# Nanobody variants against a Rhizobiaceae response regulatory domain-containing protein

Target sequence: MTATVHILLVDDDPAENVILSALMRKVTSYAITLHYVETVEAALDFIRAAGVRLDMILMDNRLQPQADFRETVPELRRNGYIGPVGVISSSISDAYFQKIDDYGVDFRIDKAELDPTAIEFILREYVKHDISAGE

Starting nanobody: QVQLVESGGGLVQAGGSLRLSCAASGFIISLYAMAWYRQAPGKQRELVAAILRNGYKNYADFVKGRFTISRGNAKNTVYLQMNSLSVEDTAVYYCATASGRYGGNKMQYWGQGTQVTVSS

Computed backbone of the complex, before any changes:
Amino acid sequence: MTATVHILLVDDDPAENVILSALMRKVTSYAITLHYVETVEAALDFIRAAGVRLDMILMDNRLQPQADFRETVPELRRNGYIGPVGVISSSISDAYFQKIDDYGVDFRIDKAELDPTAIEFILREYVKHDISAGE
Amino acid sequence: QVQLVESGGGLVQAGGSLRLSCAASGFIISLYAMAWYRQAPGKQRELVAAILRNGYKNYADFVKGRFTISRGNAKNTVYLQMNSLSVEDTAVYYCATASGRYGGNKMQYWGQGTQVTVSS
């Protein structure tokens, strides 16, 4: 039985959704449903919606207007989201990534290194099946 | 056979303190987000505090610095230190954890709860 996972991408560039969707179709170990919003406000609306399943949020490093993960991720946390959050960036050398734990981020990844193998590893590490029971 | 067992509740005077414990079995608590929720009669269950896998701590606005969540990994136990209690804190307090399968604040496993009653 292939595990079903729900991922929300928060990125103000719709081309990133297209790219990530194509990568996720190559992942065979999980049945991935990718959801997409362009703003933190829309992400909060998504999180609050009744009956929505969500296993992970992937947050773009920067969002319009001029917000970066140091503001956007804590906003998710203050509004009750306690699941995994990964930050996706175009640069891995930015010094402010040295303290991602201080902002409630679980991991970061360079867009250039995001491929199907990386996605499978991330899902295995951060999205787990039922703690006690086999499904 | 995931099990969460809360303890440490009771009757306390306003201004007083309590320390709640949540002993976990069947999993390693440091690998998961752990949270405390509360529910007063006739009200919806609400988040009080959470501690994430990486140690990040999150508190509801009504906590106002009075409560502290912590984790004792050697004892596989999560704590909630509650100071400056008021009658509005009277509720059943629940420990909870999630596997990451549900959106937002959806928790998969819950303890039985421990009653906290604050008298004036």

The site combined target loops around Ile82 and Lys128 with helical residues including Arg77, Asp130 and Ile131. The binder's second complementarity-determining region (CDR2) covered Arg77, CDR1 rested on Ile131, and CDR3 reached from target Gly80 and Ile82 to residues 129–131. Numbering is sequential along each chain.

All structures and binding effects described here were predicted, and none was measured. Each design was compared with the baseline, the best variant up to that point.

## Design 1

Replacing threonine 97 with valine, serine 99 with tryptophan and asparagine 105 with methionine ranked lower, so the start remained the baseline. Binder Asn105 had rested against target Gly80, while the other two CDR3 residues only grazed the target. The variant could not be placed reliably, leaving the cause unresolved.

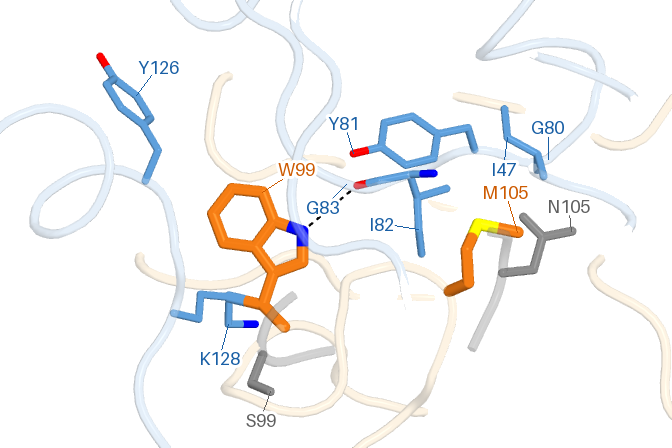
Asparagine 105 to methionine and serine 99 to tryptophan appear with target Gly80, Ile82 and Lys128 (old side chains gray, new orange, target blue). Only one of the repeated predictions is pictured each time, with dashes for its possible hydrogen bonds; only those that persist from model to model count as bonds in the text.

## Design 2

Serine 99 to aspartate with glutamine 108 to aspartate was predicted to boost binding and became the baseline. Binder position 108 exchanged a hydrogen bond to target Asp130 for a salt bridge with target Arg53, and binder Gly104 gained a backbone bond to target Gly83. Binder Asp99 made only light contacts, although negative charge may have suited nearby target Arg53 and Lys128.

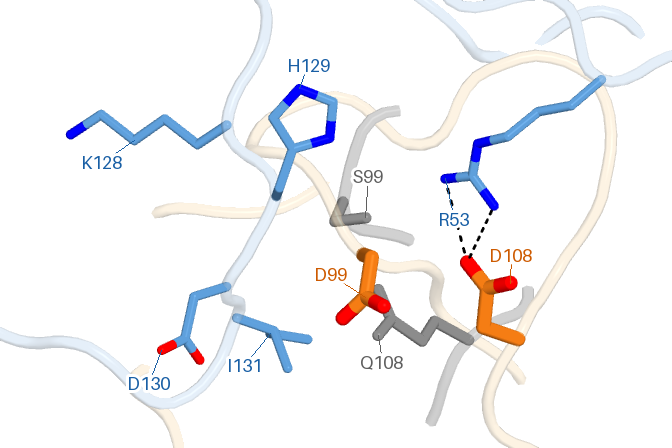
Serine 99 and glutamine 108 to aspartate appear with target Arg53, His129 and Asp130.

## Design 3

Predicted affinity rose with asparagine 58 to serine, glycine 100 to serine and lysine 106 to glutamate, and all were kept. Binder Ser100 gained a hydrogen bond to the backbone of target Lys128, and binder Tyr102 gained one to target Glu125. These may have outweighed the bonds lost from binder positions 58 and 104 to target Arg77 and Gly83.

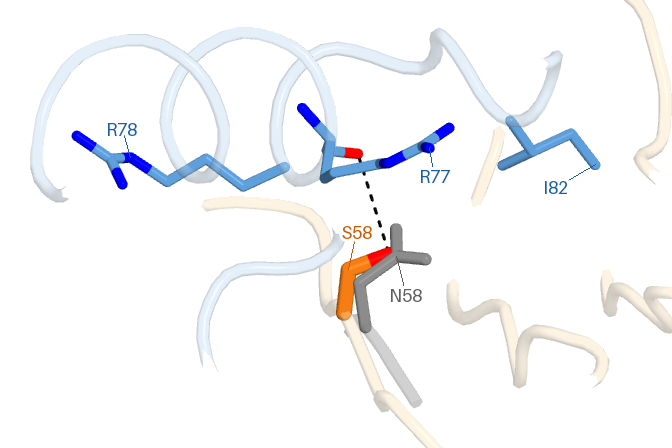
Asparagine 58 to serine is shown with target Arg77, Arg78 and Ile82.

## Design 4

Tyrosine 56 to tryptophan with glycine 103 to leucine ranked far lower and was dropped. Binder Tyr56 had lain against target Arg77 and residues 102–104, while binder Gly103 brushed target residues 82–84. Either larger side chain might have crowded the interface, but no dependable complex emerged.

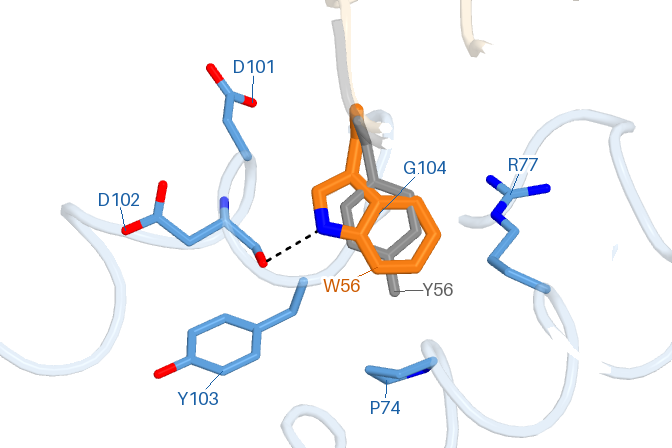
Tyrosine 56 to tryptophan is shown with target Arg77, Asp102 and Tyr103.

## Design 5

Leucine 52 to aspartate with glycine 104 to arginine left predicted affinity about level, and the baseline stood. Binder position 52 lost its packing against target Arg77, and binder Arg104 made only glancing contacts. Gains at target His129 and Asp130 may have compensated.

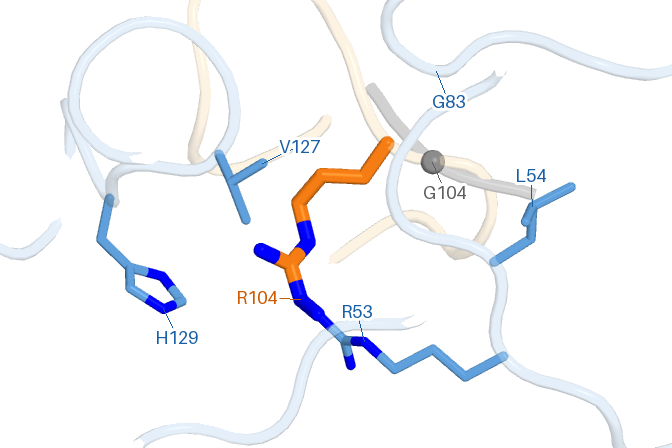
Glycine 104 to arginine appears with target Leu54, Gly83 and His129.

## Design 6

Tyrosine 32 to phenylalanine with serine 58 to arginine was far inferior by the score and was discarded. The first removed the binder hydroxyl that had bonded to target Asp130, and the second added positive charge where the binder met target Arg77. Either could have hurt, but the variant's placement was uncertain.

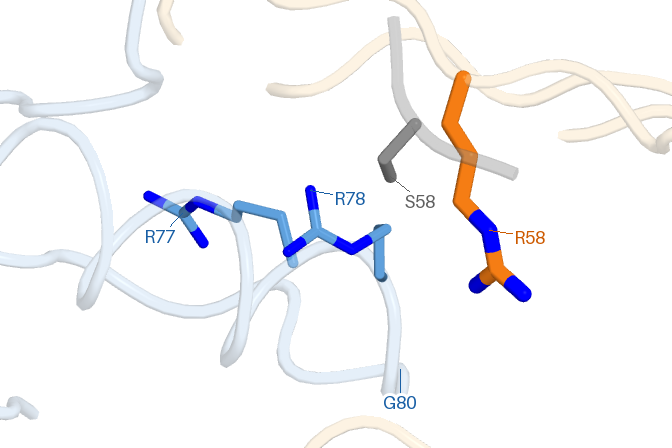
Serine 58 to arginine appears with target Arg77, Arg78 and Gly80.

## Design 7

Asparagine 105 to leucine with aspartate 108 to threonine was computed to be favorable, and both were carried forward. Binder Asn105 had hydrogen-bonded to the backbone of target Val52 and Leu54, whereas leucine nestled against target Ile47, Val52, Arg53 and Leu54. Position 108 had no persistent contact in either model. Burial of this largely nonpolar patch was therefore a plausible explanation, although the replacements were not separated.

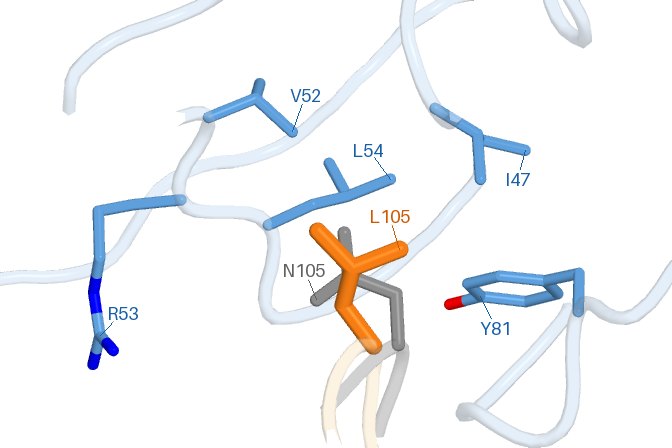
Asparagine 105 to leucine is shown with target Ile47, Val52 and Leu54.

## Design 8

Predicted affinity fell sharply with leucine 52 to serine and tyrosine 59 to valine, and neither was kept. Binder Leu52 had covered target Arg77 and Gly104, while binder Tyr59 only skimmed target Arg78. With no reliable complex, lost packing could not be distinguished from disturbance of CDR2 itself.

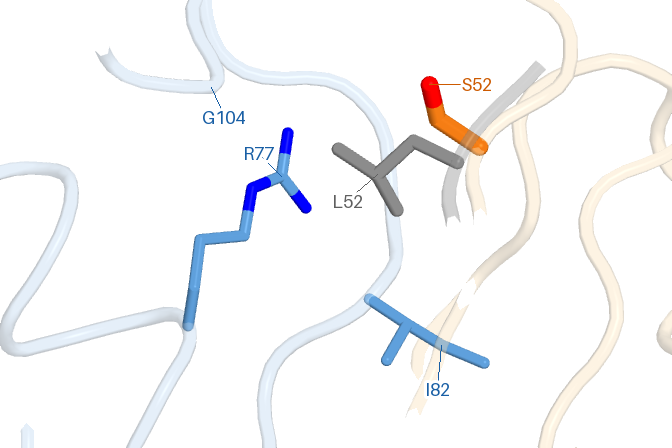
Leucine 52 to serine appears with target Arg77, Ile82 and Gly104.

## Design 9

Glutamate 106 to lysine ranked about the same, so glutamate stayed. Neither binder residue engaged the target consistently, which probably explained the tolerance of a charge reversal.

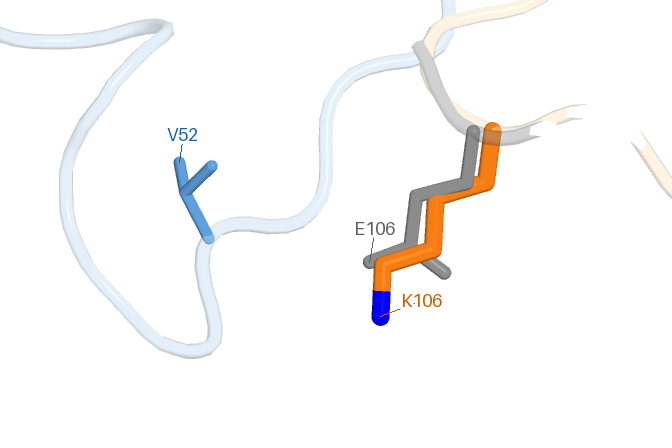
Glutamate 106 to lysine is shown with target Val52.

## Design 10

Serine 100 to asparagine ranked higher and entered the baseline. Serine had made only faint contacts in the preceding baseline, whereas asparagine hydrogen-bonded to the backbone of target Tyr126, presumably through its longer reach. Binder Tyr102 also gained packing against target Glu125, and binder Gly104 formed a backbone bond with target Ile82.

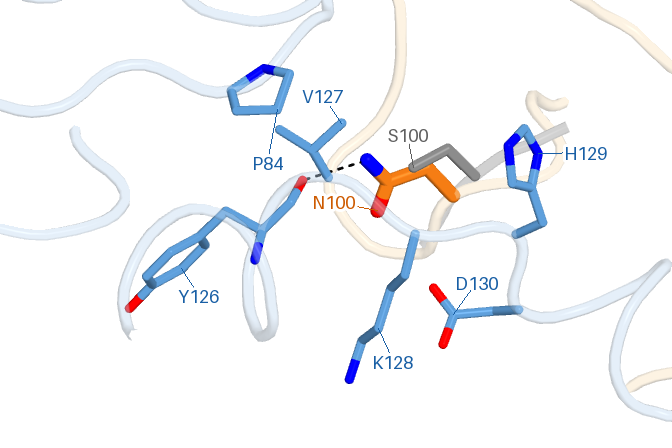
Serine 100 to asparagine appears with target Tyr126, Lys128 and His129.

## Design 11

Leucine 105 to aspartate was predicted to diminish binding greatly, so leucine was retained. Aspartate touched target Leu54 and bonded to its backbone but gave up target Ile47, Val52 and Tyr81. Binder Asp99 also lost its hold on target His129. One hydrogen bond apparently could not repay the cost of placing a charge on a hydrophobic surface.

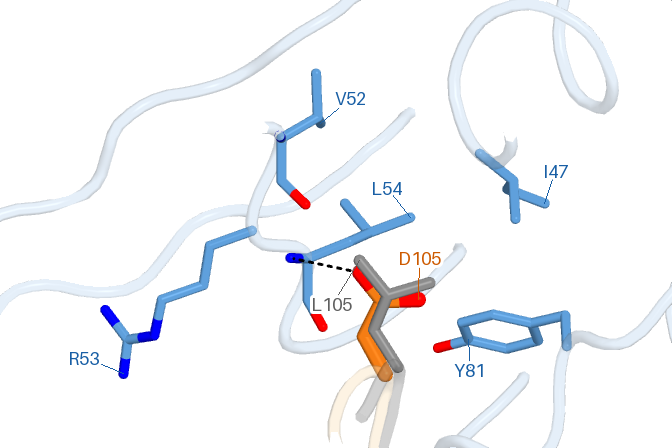
Leucine 105 to aspartate is shown with target Ile47, Leu54 and Tyr81.

## Design 12

Leucine 52 to arginine with aspartate 99 to arginine was computed to be strongly unfavorable and was set aside. Binder Arg52 formed a salt bridge with target Asp106 but sat near the like-charged target Arg77. Binder Asp99 had held a hydrogen-bond network across target residues 129–132, of which arginine preserved only the backbone bond to Asp130. Repulsion and lost bonding may both have contributed.

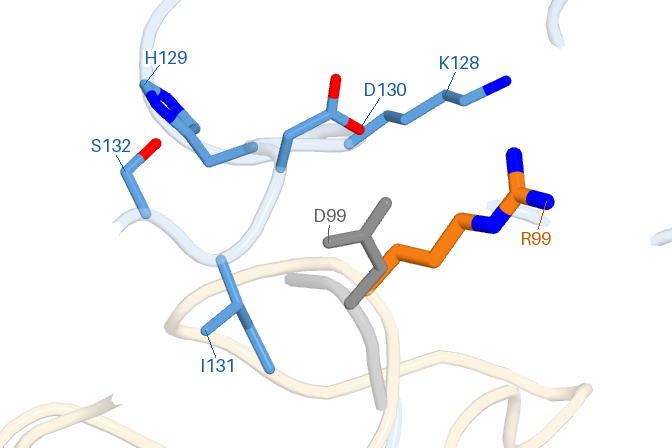
Aspartate 99 to arginine appears with target His129, Asp130 and Ser132.

## Design 13

Asparagine 100 to tyrosine ranked far lower, leaving the baseline intact. The bond to target Tyr126 disappeared, and the ring settled on target Gly83 and Pro84. The binder shifted, losing packing between its Tyr32 and target Asp130, which suggested that the ring did not fit the previous arrangement.

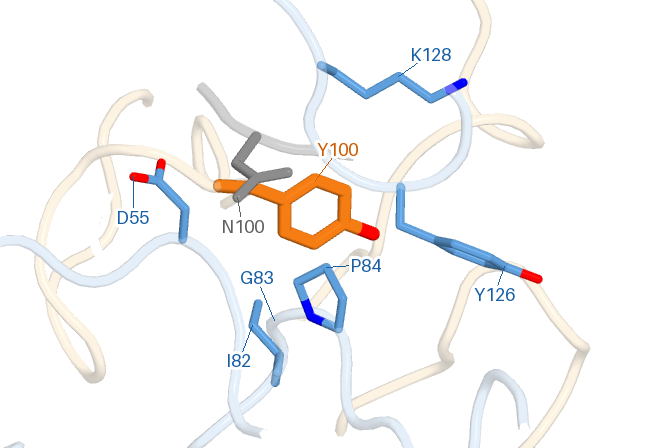
Asparagine 100 to tyrosine appears with target Gly83, Pro84 and Tyr126, with the old binder overlaid on the new pose.

## Design 14

A large fall in predicted affinity followed asparagine 100 to lysine with leucine 105 to tyrosine, and both were dropped. Binder Lys100 traded the bond to target Tyr126 for a salt bridge with target Asp55, while binder Tyr105 retained only Leu54 of the target's hydrophobic patch. Binder Asp99 also lost bonds to target Ile131 and Ser132, so the larger residues may have unsettled CDR3.

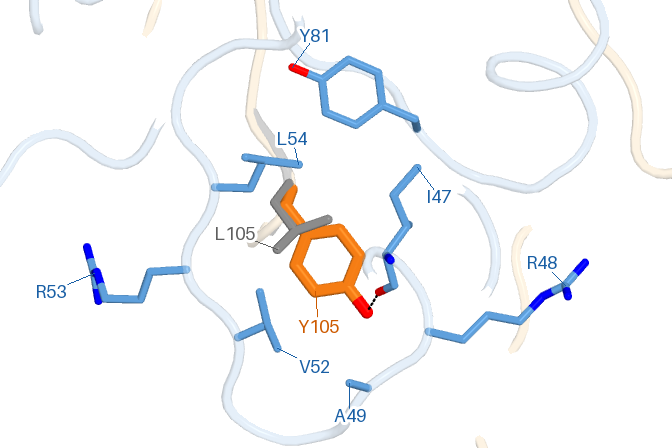
Leucine 105 to tyrosine is shown with target Ile47, Val52 and Leu54.

## Design 15

Aspartate 99 to isoleucine was far inferior by the score and was not adopted. Isoleucine, whose side chain cannot hydrogen-bond, held none of the contacts with target residues 129–132, and the binder moved. This single replacement pointed to binder Asp99 as an anchor.

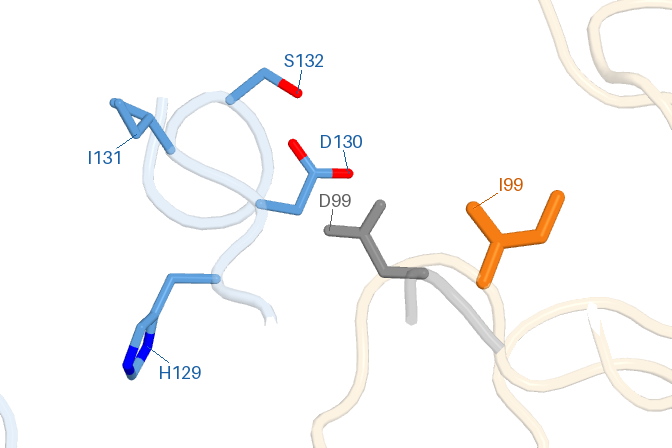
Aspartate 99 to isoleucine appears with target His129, Ile131 and Ser132.

## Design 16

Aspartate 99 to serine with glycine 104 to tyrosine was predicted to diminish binding substantially, and the baseline held. Binder Ser99 offered only a hydrogen bond to target Asp130 in place of aspartate's network. Binder Tyr104 switched its backbone bond from target Ile82 to Leu54 and lay against target Asp55 and residues 82–84. The added packing apparently did not offset the losses.

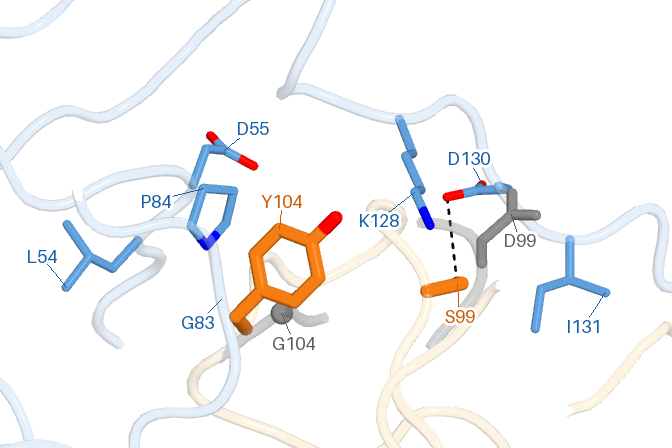
Aspartate 99 to serine and glycine 104 to tyrosine appear with target Leu54, Pro84 and Asp130.

## The best design and the target's preferences

Design 10 was best overall and ranked far higher than the start, from which it differed by Ser58, Asp99, Asn100, Leu105, Glu106 and Thr108.

Final sequence: QVQLVESGGGLVQAGGSLRLSCAASGFIISLYAMAWYRQAPGKQRELVAAILRNGYKSYADFVKGRFTISRGNAKNTVYLQMNSLSVEDTAVYYCATADNRYGGLEMTYWGQGTQVTVSS

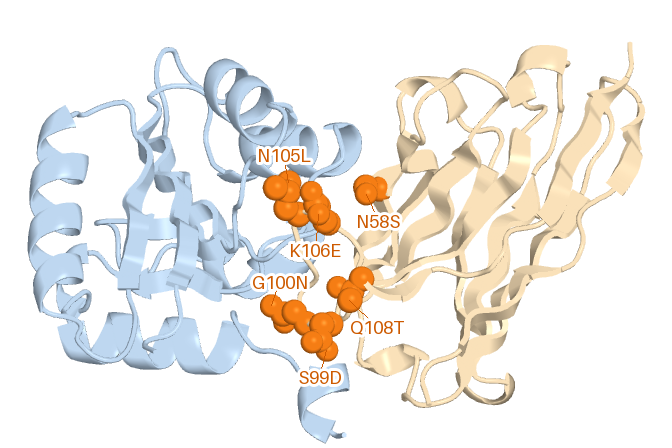
The final complex shows the target in pale blue and the binder in pale orange, with side chains changed from the start as orange spheres.

The predictions favored a CDR3 that paired compact polar side chains with a hydrophobic anchor. Binder position 99 suited aspartate, which bonded along target residues 129–132, and position 100 suited asparagine, which reached the backbone of target Tyr126. Position 105 suited leucine against target Ile47, Val52, Leu54 and Tyr81.

Around this core, binder Tyr32 and Arg101 engaged target Asp130, binder Tyr102 bonded to target Glu125, and binder Leu52, Tyr56 and Ser58 covered target Arg77. Preferences there were less certain, because none of these positions was varied alone. Binder position 106 accepted either charge.

The predictions argued against isoleucine at 99, an aromatic ring at 100 and negative charge at 105. Combined replacements also cautioned against bulky residues at 99 and arginine facing target Arg77. New salt bridges or extra packing did not rescue designs that disrupted the central CDR3 contacts.